# Nanobody variants against an eel fatty-acid binding protein

The target is a protein from the eel genus Anguilla that contains a cytosolic fatty-acid binding domain, and the binder is a nanobody (VHH) of 114 residues. All structures and outcomes here are computed rather than measured, with each effect judged at the predicted binding interface.

Target sequence: MAFNGTWEEYEEVNYEEFLRAISLPEDAIQIAKDEKTITDIQQNGDDFVTTIKNPRETISNSFTIGKEADININEGKKMKCSVRMEGGKLICQSEMFTHVREIQGDDMVETVTVGSASFSRKSKKI

Starting nanobody: QVQLVESGGGLVQAEGSLRLSCLVSGDATNFLNIGWYRQAPGKQREFVARINFLGYIDYADSVRGRFTISKDNSKKTLYLQMGSLQPEDTAVYYCRLRGGGTYWGQGTQVTVSS

A model of the two together, with the target as the first chain:
């Protein structure tokens, strides 16, 4: 319910450095850093359907709080993630990454961590 | 917990080709990237090519268009196909895997004669 809606990214912090830290080539970084992400979230109780869109791909996932899920991280690659809610934070955690979503006022704030590298994103409901 | 063993090095004439292999053993199901580095005599070890966990491939400018990195997951083997070899490519080539830690192979010598 709190996460329901279509969210348009308006701010990123440390994203270019994050992409370099996970070894993206420079030409891919230059494309990705300027692309806005739109996230559609359908929340029904503990059940979530997310669709993340950017100009290059559309990635959809279904998961339930308290259960493991196979999460599509790009076209053709999946990882097992545990999903939990802690203190209003929706946490999807795998062996490789942690993705935290939280509602702060009218914003959705996300933090993605891989190893010691992380970035954050703020989105507004549209 | 991860071991890397390179093979396929040798002596080759300029403009020749070689294919290097890196056999990965142990628990390497989660890695940030895997790739090739090289070290010429008297120089620092330098990046050659890598594949990250999302499947992005990157090459050093000095080898782009001449070298091709690939892997065969069923054989747990990383490859470096080296073409149009020049004397400047002479080096010890190392396989490197970065995951929970950093793992290096022992290296394989590539010597390119003029």
């Amino acid at each position: 319910m709190a996460f329901n809606g279509t969210w348009e990214e308006y701010e990123e912090v440390n994203y270019e450095e994050f992409l370099r830290a996970i070894s993206l080539p420079e030409d891919a970084i230059q494309i990705a850093k300027d692309e806005k992400t739109i996230t559609d979230i359908q929340q029904n109780g503990d059940d979530f359907v997310t669709t993340i869109k950017n100009p290059r791909e559309t990635i959809s996932n279904s998961f339930t709080i308290g259960k493991e899920a196979d999460i599509n991280i790009n076209e053709g690659k999946k990882m097992k993630c545990s999903v939990r809610m802690e203190g209003g934070k929706l946490i999807c955690q795998s062996e490789m990454f942690t993705h935290v979503r939280e509602i702060q006022g009218d914003d959705m704030v996300e933090t993605v961590t891989v190893g010691s590298a992380s970035f954050s994103r703020k989105s507004k409901k549209i | 917990q991860v071991q890397l063993v390179e093979s396929g090095g040798g002596l080759v004439q300029a403009e020749g080709s070689l294919r290097l292999s890196c056999l990965v053993s142990g628990d390497a199901t989660n890695f940030l990237n895997i790739g090739w580095y090289r070290q010429a005599p008297g120089k620092q070890r330098e990046f050659v090519a890598r594949i990250n966990f999302l499947g992005y491939i990157d090459y050093a400018d000095s080898v782009r268009g001449r070298f091709t990195i690939s892997k065969d997951n069923s054989k747990k083997t990383l490859y470096l196909q080296m073409g149009s070899l020049q004397p400047e490519d002479t080096a010890v080539y190392y396989c490197r895997l970065r995951g929970g830690g950093t793992y290096w192979g022992q290296g394989t010598q590539v010597t390119v004669s003029s």

Numbering runs sequentially along each chain and follows no antibody scheme. The target's site brings together helical residues (Ala21, Ile22, Ala28), strand residues (Ile73, Asn74, Lys77, Met79, Val114) and loop residues (Ser23, Leu24, Pro25, Arg56, Glu95, Met96). The starting nanobody meets it through CDR1 and CDR2.

Each variant is built on, and compared with, the best design so far, called the parent. Changes are always in the binder.

## 1. Tyr56Lys

Tyr56Lys, in CDR2, is strongly disfavored by the calculation. In the parent, the tyrosine ring lies against the target's Leu24, Pro25 and Ala28, whereas with lysine the complex cannot be modelled reliably. A flexible, charged chain is probably a poor substitute for a flat ring on this nonpolar patch. The starting design remains the parent.

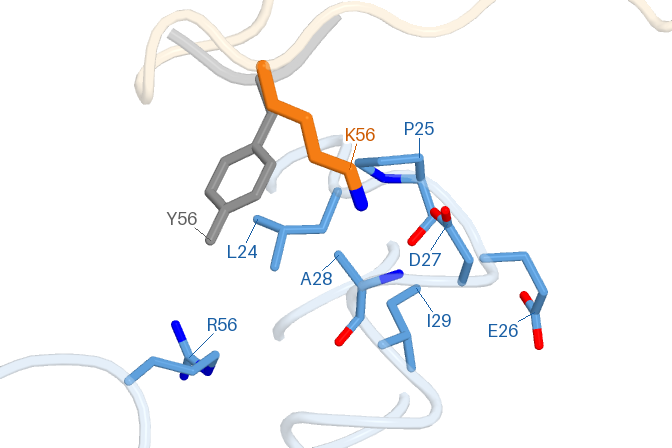
Tyr56Lys overlaid on the parent's pose near target Leu24, Pro25 and Ala28, with the old side chain in gray, the new one in orange and target residues in blue. Only one of the repeated predictions is pictured each time, with dashes for its possible hydrogen bonds; the discussion ignores those that don't recur across predictions.

## 2. Tyr56Arg

With Tyr56Arg at the same position, predicted affinity decreases sharply. Again no dependable binding arrangement emerges to replace the tyrosine's contacts with target Leu24, Pro25 and Ala28. Arginine has a planar end, but it shares lysine's positive charge, and the two results suggest that this patch prefers an uncharged surface. Tyr56 stays.

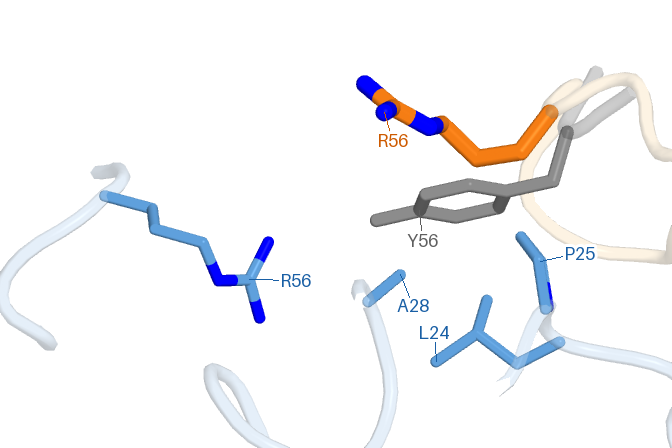
Tyr56Arg with target Leu24, Pro25, Ala28 and Arg56.

## 3. Ile57Val

Ile57Val, in CDR2, is predicted to be tolerated, with essentially no effect. Both side chains only graze the target's Pro25. Valine keeps isoleucine's branched, nonpolar character, and the carbon it lacks seems to do little for the interface. The change is not carried forward.

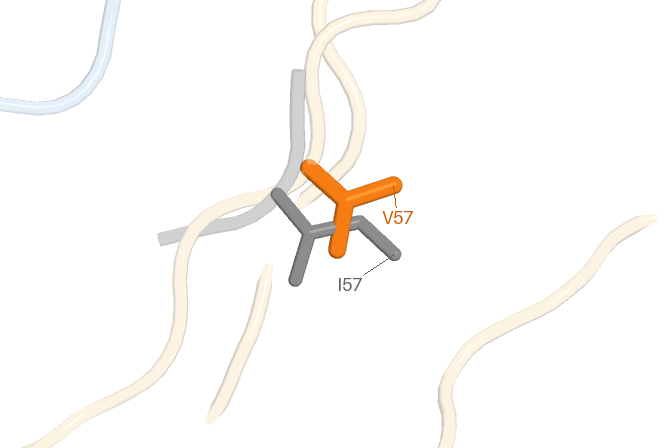
Ile57Val, with no target residue near enough to be drawn.

## 4. Phe31Val

The calculation favors Phe31Val, in CDR1. Phenylalanine and valine each make only marginal contact with the target's Met96, and the neighboring binder residue Asn30 loses its hydrogen bond to target Glu95. These contacts do not explain the gain, although they suggest that this hydrogen bond is dispensable. The variant becomes the parent.

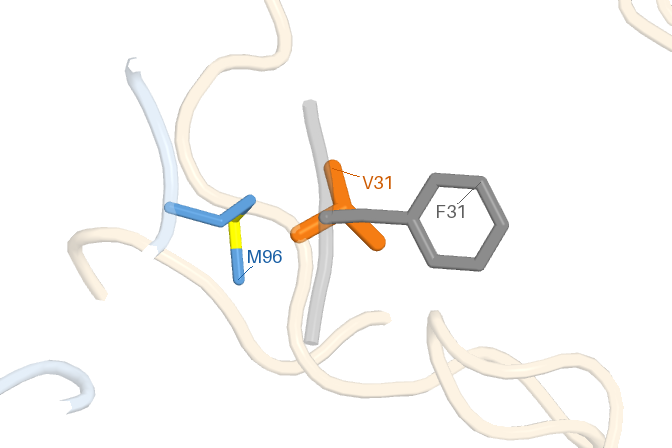
Phe31Val beside target Met96.

## 5. Phe53Asp and Tyr56Arg

Together, the CDR2 changes Phe53Asp and Tyr56Arg are predicted to be severely damaging. The parent's Phe53 sits among the target's Ile22, Met79, Met96 and Val114, while Tyr56 covers Leu24, Pro25 and Ala28. With both rings replaced by charged groups, the nanobody has no reliable placement.

Burying aspartate among nonpolar side chains should be costly. However, Tyr56Arg is already very damaging alone, so the aspartate's share cannot be determined. Neither change is kept.

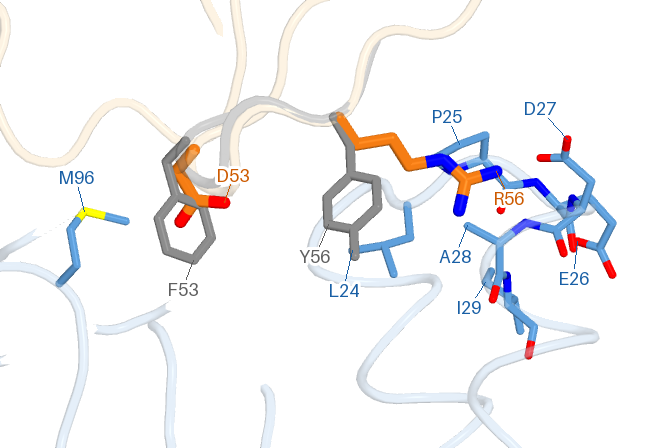
Phe53Asp and Tyr56Arg overlaid on the parent's pose, with target Leu24, Pro25, Ala28 and Met96.

## 6. Gly55Asp

Predicted affinity increases with Gly55Asp, in CDR2. Glycine has no side chain and makes no consistent contact with the target, whereas aspartate forms a salt bridge with target Lys77. The gain probably comes from pairing opposite charges at a previously unused position, without giving up a nonpolar contact. Asp55 joins Val31 in the new parent.

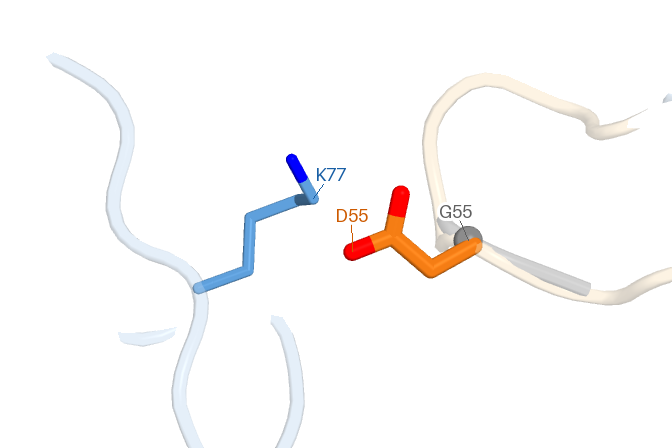
Gly55Asp next to target Lys77.

## 7. Asp55Val

Asp55Val is disfavored by the calculation. The salt bridge disappears, and valine merely brushes the target's Lys77. Since aspartate does better than both glycine and valine, its benefit appears to come from the negative charge rather than from simply having a side chain here. The parent keeps Asp55.

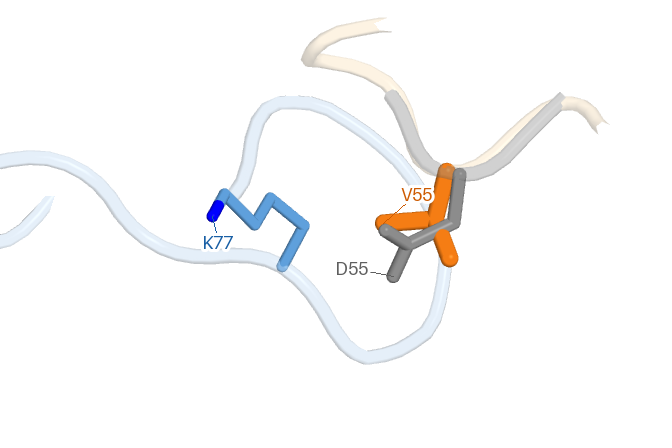
Asp55Val next to target Lys77.

## 8. Leu54Phe

Leu54Phe, in CDR2, brings a large decrease in predicted affinity. The parent's leucine rests against target Ile73, and its backbone forms a hydrogen bond with target Asn74. With phenylalanine, the model gives no trustworthy position for the binder. Both residues are hydrophobic, so shape is the likelier problem: a larger, rigid ring may not fit where leucine does. Leu54 is retained.

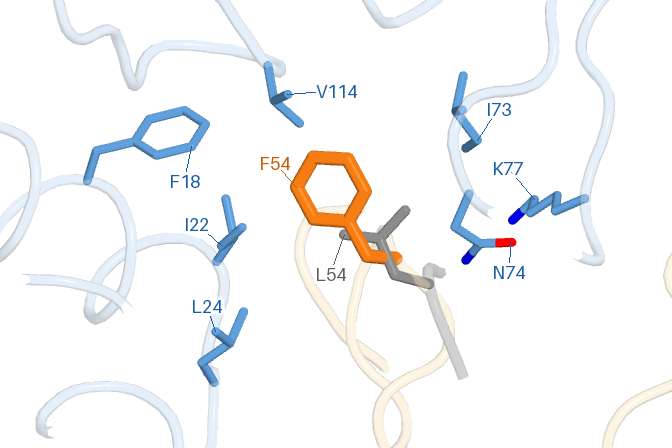
Leu54Phe with target Ile22, Leu24, Ile73, Asn74 and Lys77.

## 9. Leu32Glu

Leu32Glu, in CDR1, is predicted to be highly damaging. Leucine makes a hydrophobic contact with the target's Ile22, while glutamate leaves that residue and lies against target Met96. The variant thus gives up a well-matched nonpolar pairing and brings in a charge that finds no partner, which plausibly accounts for the loss. It is discarded.

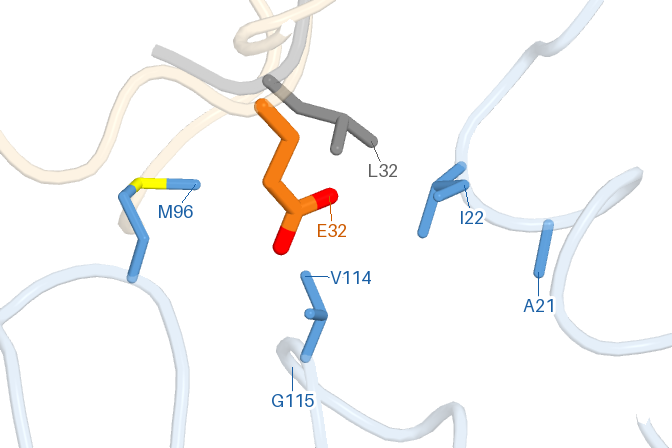
Leu32Glu with target Ala21, Ile22, Met96 and Val114.

## 10. Leu32Arg

The calculation strongly disfavors Leu32Arg. Like glutamate, arginine trades the contact with target Ile22 for one with Met96. Opposite charges give the same result, which suggests that position 32 needs a nonpolar side chain able to stay against Ile22. The parent is unchanged.

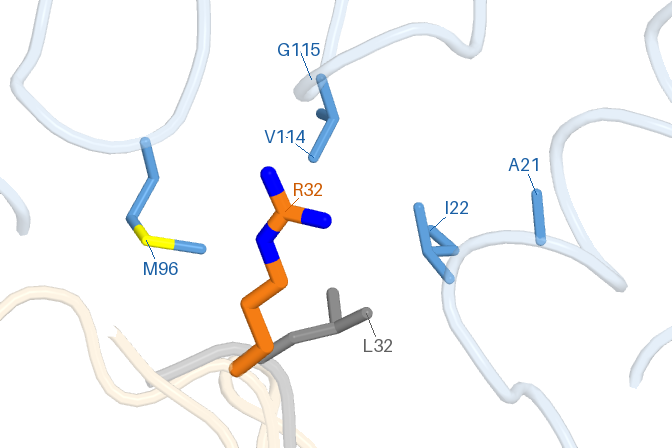
Leu32Arg with target Ala21, Ile22, Met96 and Val114.

## 11. Thr29Ser and Val31Tyr

When Thr29Ser and Val31Tyr are combined in CDR1, predicted affinity decreases. Position 29 has no lasting target contact as either threonine or serine, and tyrosine at 31, like valine, only skims the target's Met96. Binder Asn30 gains a contact with Met96, so the contacts offer no clear reason for the decline.

The result fits the earlier preference for valine over an aromatic ring at 31, but the serine could also be responsible. Both changes are dropped.

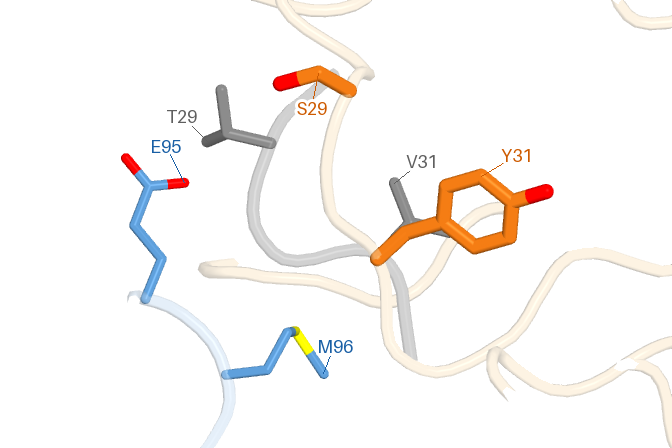
Thr29Ser and Val31Tyr near target Glu95 and Met96.

## 12. Asn52Thr

Asn52Thr, in CDR2, is heavily disfavored by the calculation. The parent's asparagine makes a hydrogen bond to the backbone of target Ile22, and the threonine variant cannot be placed with confidence. Threonine is polar too, but it is shorter and branches close to the main chain. It probably cannot reach a backbone partner that has little freedom to move toward it. Asn52 stays.

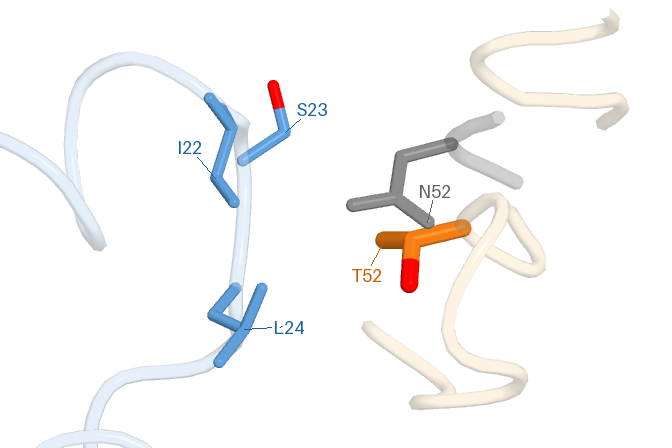
Asn52Thr with target Ile22, Ser23 and Leu24.

## 13. Phe53Tyr

Predicted affinity decreases steeply with Phe53Tyr. In the current parent, phenylalanine contacts the target's Ile22, Ile73, Met79, Met96 and Val114. Tyrosine keeps this set except for Ile73, a modest difference for so large an effect. One likely reason is that the added hydroxyl enters a nonpolar pocket with no hydrogen bond to repay its removal from water. The change is rejected.

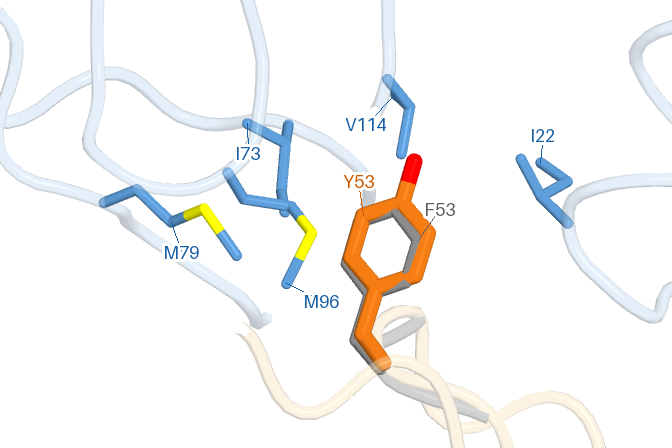
Phe53Tyr among target Ile22, Ile73, Met79, Met96 and Val114.

## 14. Phe53Gln

Phe53Gln is predicted to be very damaging. The ring's contacts with the target's hydrophobic pocket are gone, and no credible complex is modelled. Glutamine has a polar amide and much less nonpolar surface. Taken with the tyrosine result, this suggests that the pocket disfavors polar groups even when they are uncharged. Phe53 remains in the parent.

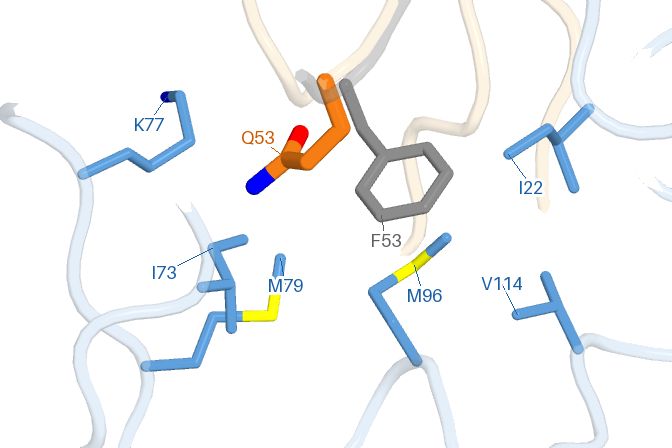
Phe53Gln overlaid on the parent's pose among target Ile22, Ile73, Met79, Met96 and Val114.

## 15. Leu32Ile and Asn33Ser

Together, the CDR1 changes Leu32Ile and Asn33Ser are predicted to be highly advantageous. Isoleucine keeps leucine's contact with target Ile22 and also reaches Val114. Serine preserves the hydrogen bond to target Ser23 with a smaller side chain.

Other binder residues respond as well. Asn52 now lies against target Ser23, and Arg98 in CDR3 forms hydrogen bonds to Ser23 and the backbone of target Ala21. The binder's Lys71 is also no longer close to the like-charged target Lys77.

The new shapes may let the nanobody settle more snugly around this stretch of the target. Neither change is tested alone, so the credit belongs to the pair, and both pass into the new parent.

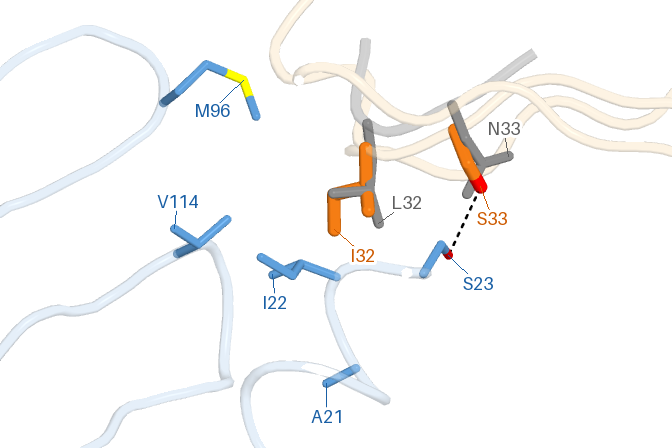
Leu32Ile and Asn33Ser with target Ala21, Ile22, Ser23, Met96 and Val114.

## 16. Asn30Glu

Asn30Glu, in CDR1, leaves predicted affinity about the same. Both side chains have only fleeting contact with the target's Glu95 and Met96. A negative charge near Glu95 might be expected to repel, but this position is apparently too peripheral for that to matter. The parent keeps Asn30.

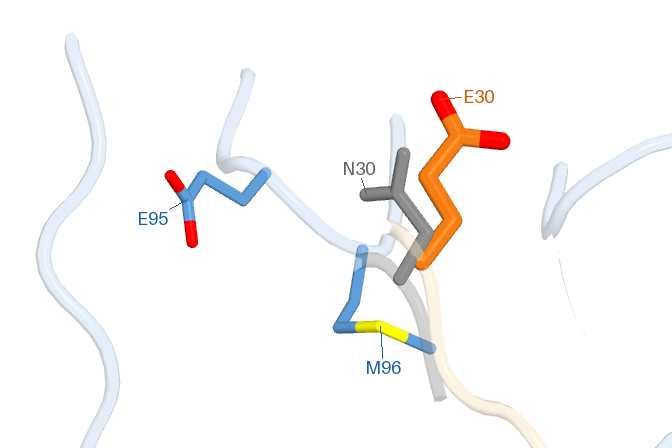
Asn30Glu near target Glu95 and Met96.

## 17. Ser33Leu and Leu54Val

Ser33Leu in CDR1, combined with Leu54Val in CDR2, is strongly disfavored by the calculation. In the parent, Ser33 forms a hydrogen bond with target Ser23 and Leu54 rests against target Ile73, but the variant has no well-defined binding mode. A leucine side chain at 33 adds bulk and cannot form that bond, while valine at 54 may be too short to reach Ile73. Either could cause the loss, and neither is kept.

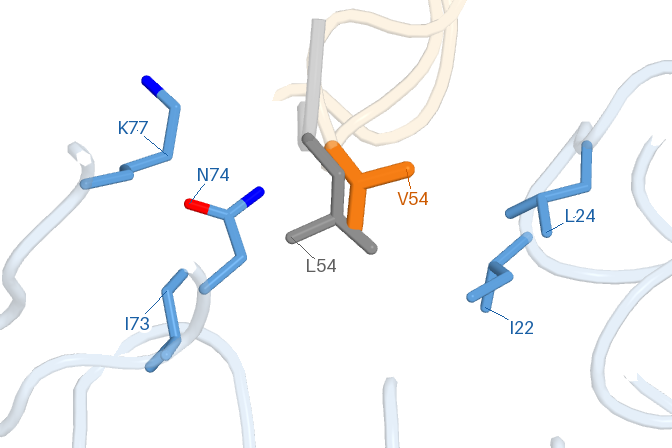
Leu54Val overlaid on the parent's pose, with target Ile22, Leu24, Ile73, Asn74 and Lys77.

## The resulting design

The best design overall is variant 15, which carries Phe31Val, Leu32Ile, Asn33Ser and Gly55Asp. Its interface is modelled with confidence, and the calculation favors it over the starting nanobody by a wide margin.

Final nanobody: QVQLVESGGGLVQAEGSLRLSCLVSGDATNVISIGWYRQAPGKQREFVARINFLDYIDYADSVRGRFTISKDNSKKTLYLQMGSLQPEDTAVYYCRLRGGGTYWGQGTQVTVSS

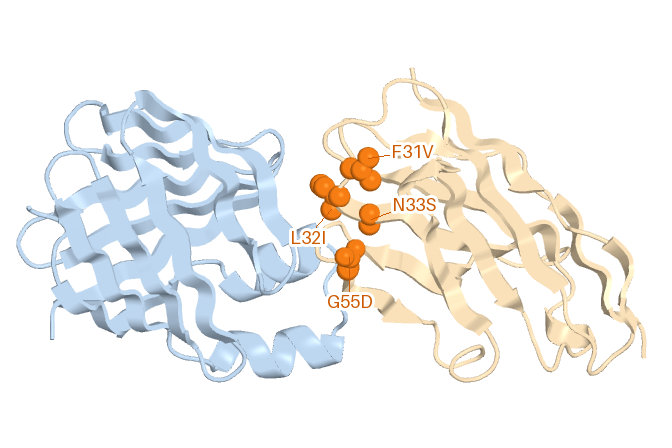
The final complex, with the target in pale blue, the binder in pale orange and side chains that differ from the start as orange spheres.

## What this target wants from a binder

The predictions favor nonpolar side chains of the right shape at the core of the interface. Binder Phe53 fills the pocket formed by target Ile22, Met79, Met96 and Val114, with Ile32 alongside on Ile22 and Val114. Leu54 meets target Ile73, and the ring of Tyr56 covers target Leu24, Pro25 and Ala28.

Around this core, they favor precisely placed polar groups. Binder Asn52 bonds to the backbone of target Ile22, and Asp55 pairs with target Lys77. The small Ser33, favored together with Ile32, bonds to target Ser23, while binder Arg98 reaches both Ser23 and the Ala21 backbone. Binder Arg50 and Asp58 contact target Ser23 and Pro25, respectively, but are not varied here.

At the edge, valine is favored over phenylalanine at binder position 31, and positions 30 and 57 tolerate the changes tried. The calculations argue against either charge at 32, positive charge at 56, polar groups at 53 and losing the acidic side chain at 55. They also warn against seemingly mild swaps at the closely fitted positions, such as threonine at 52, tyrosine at 53 or phenylalanine at 54.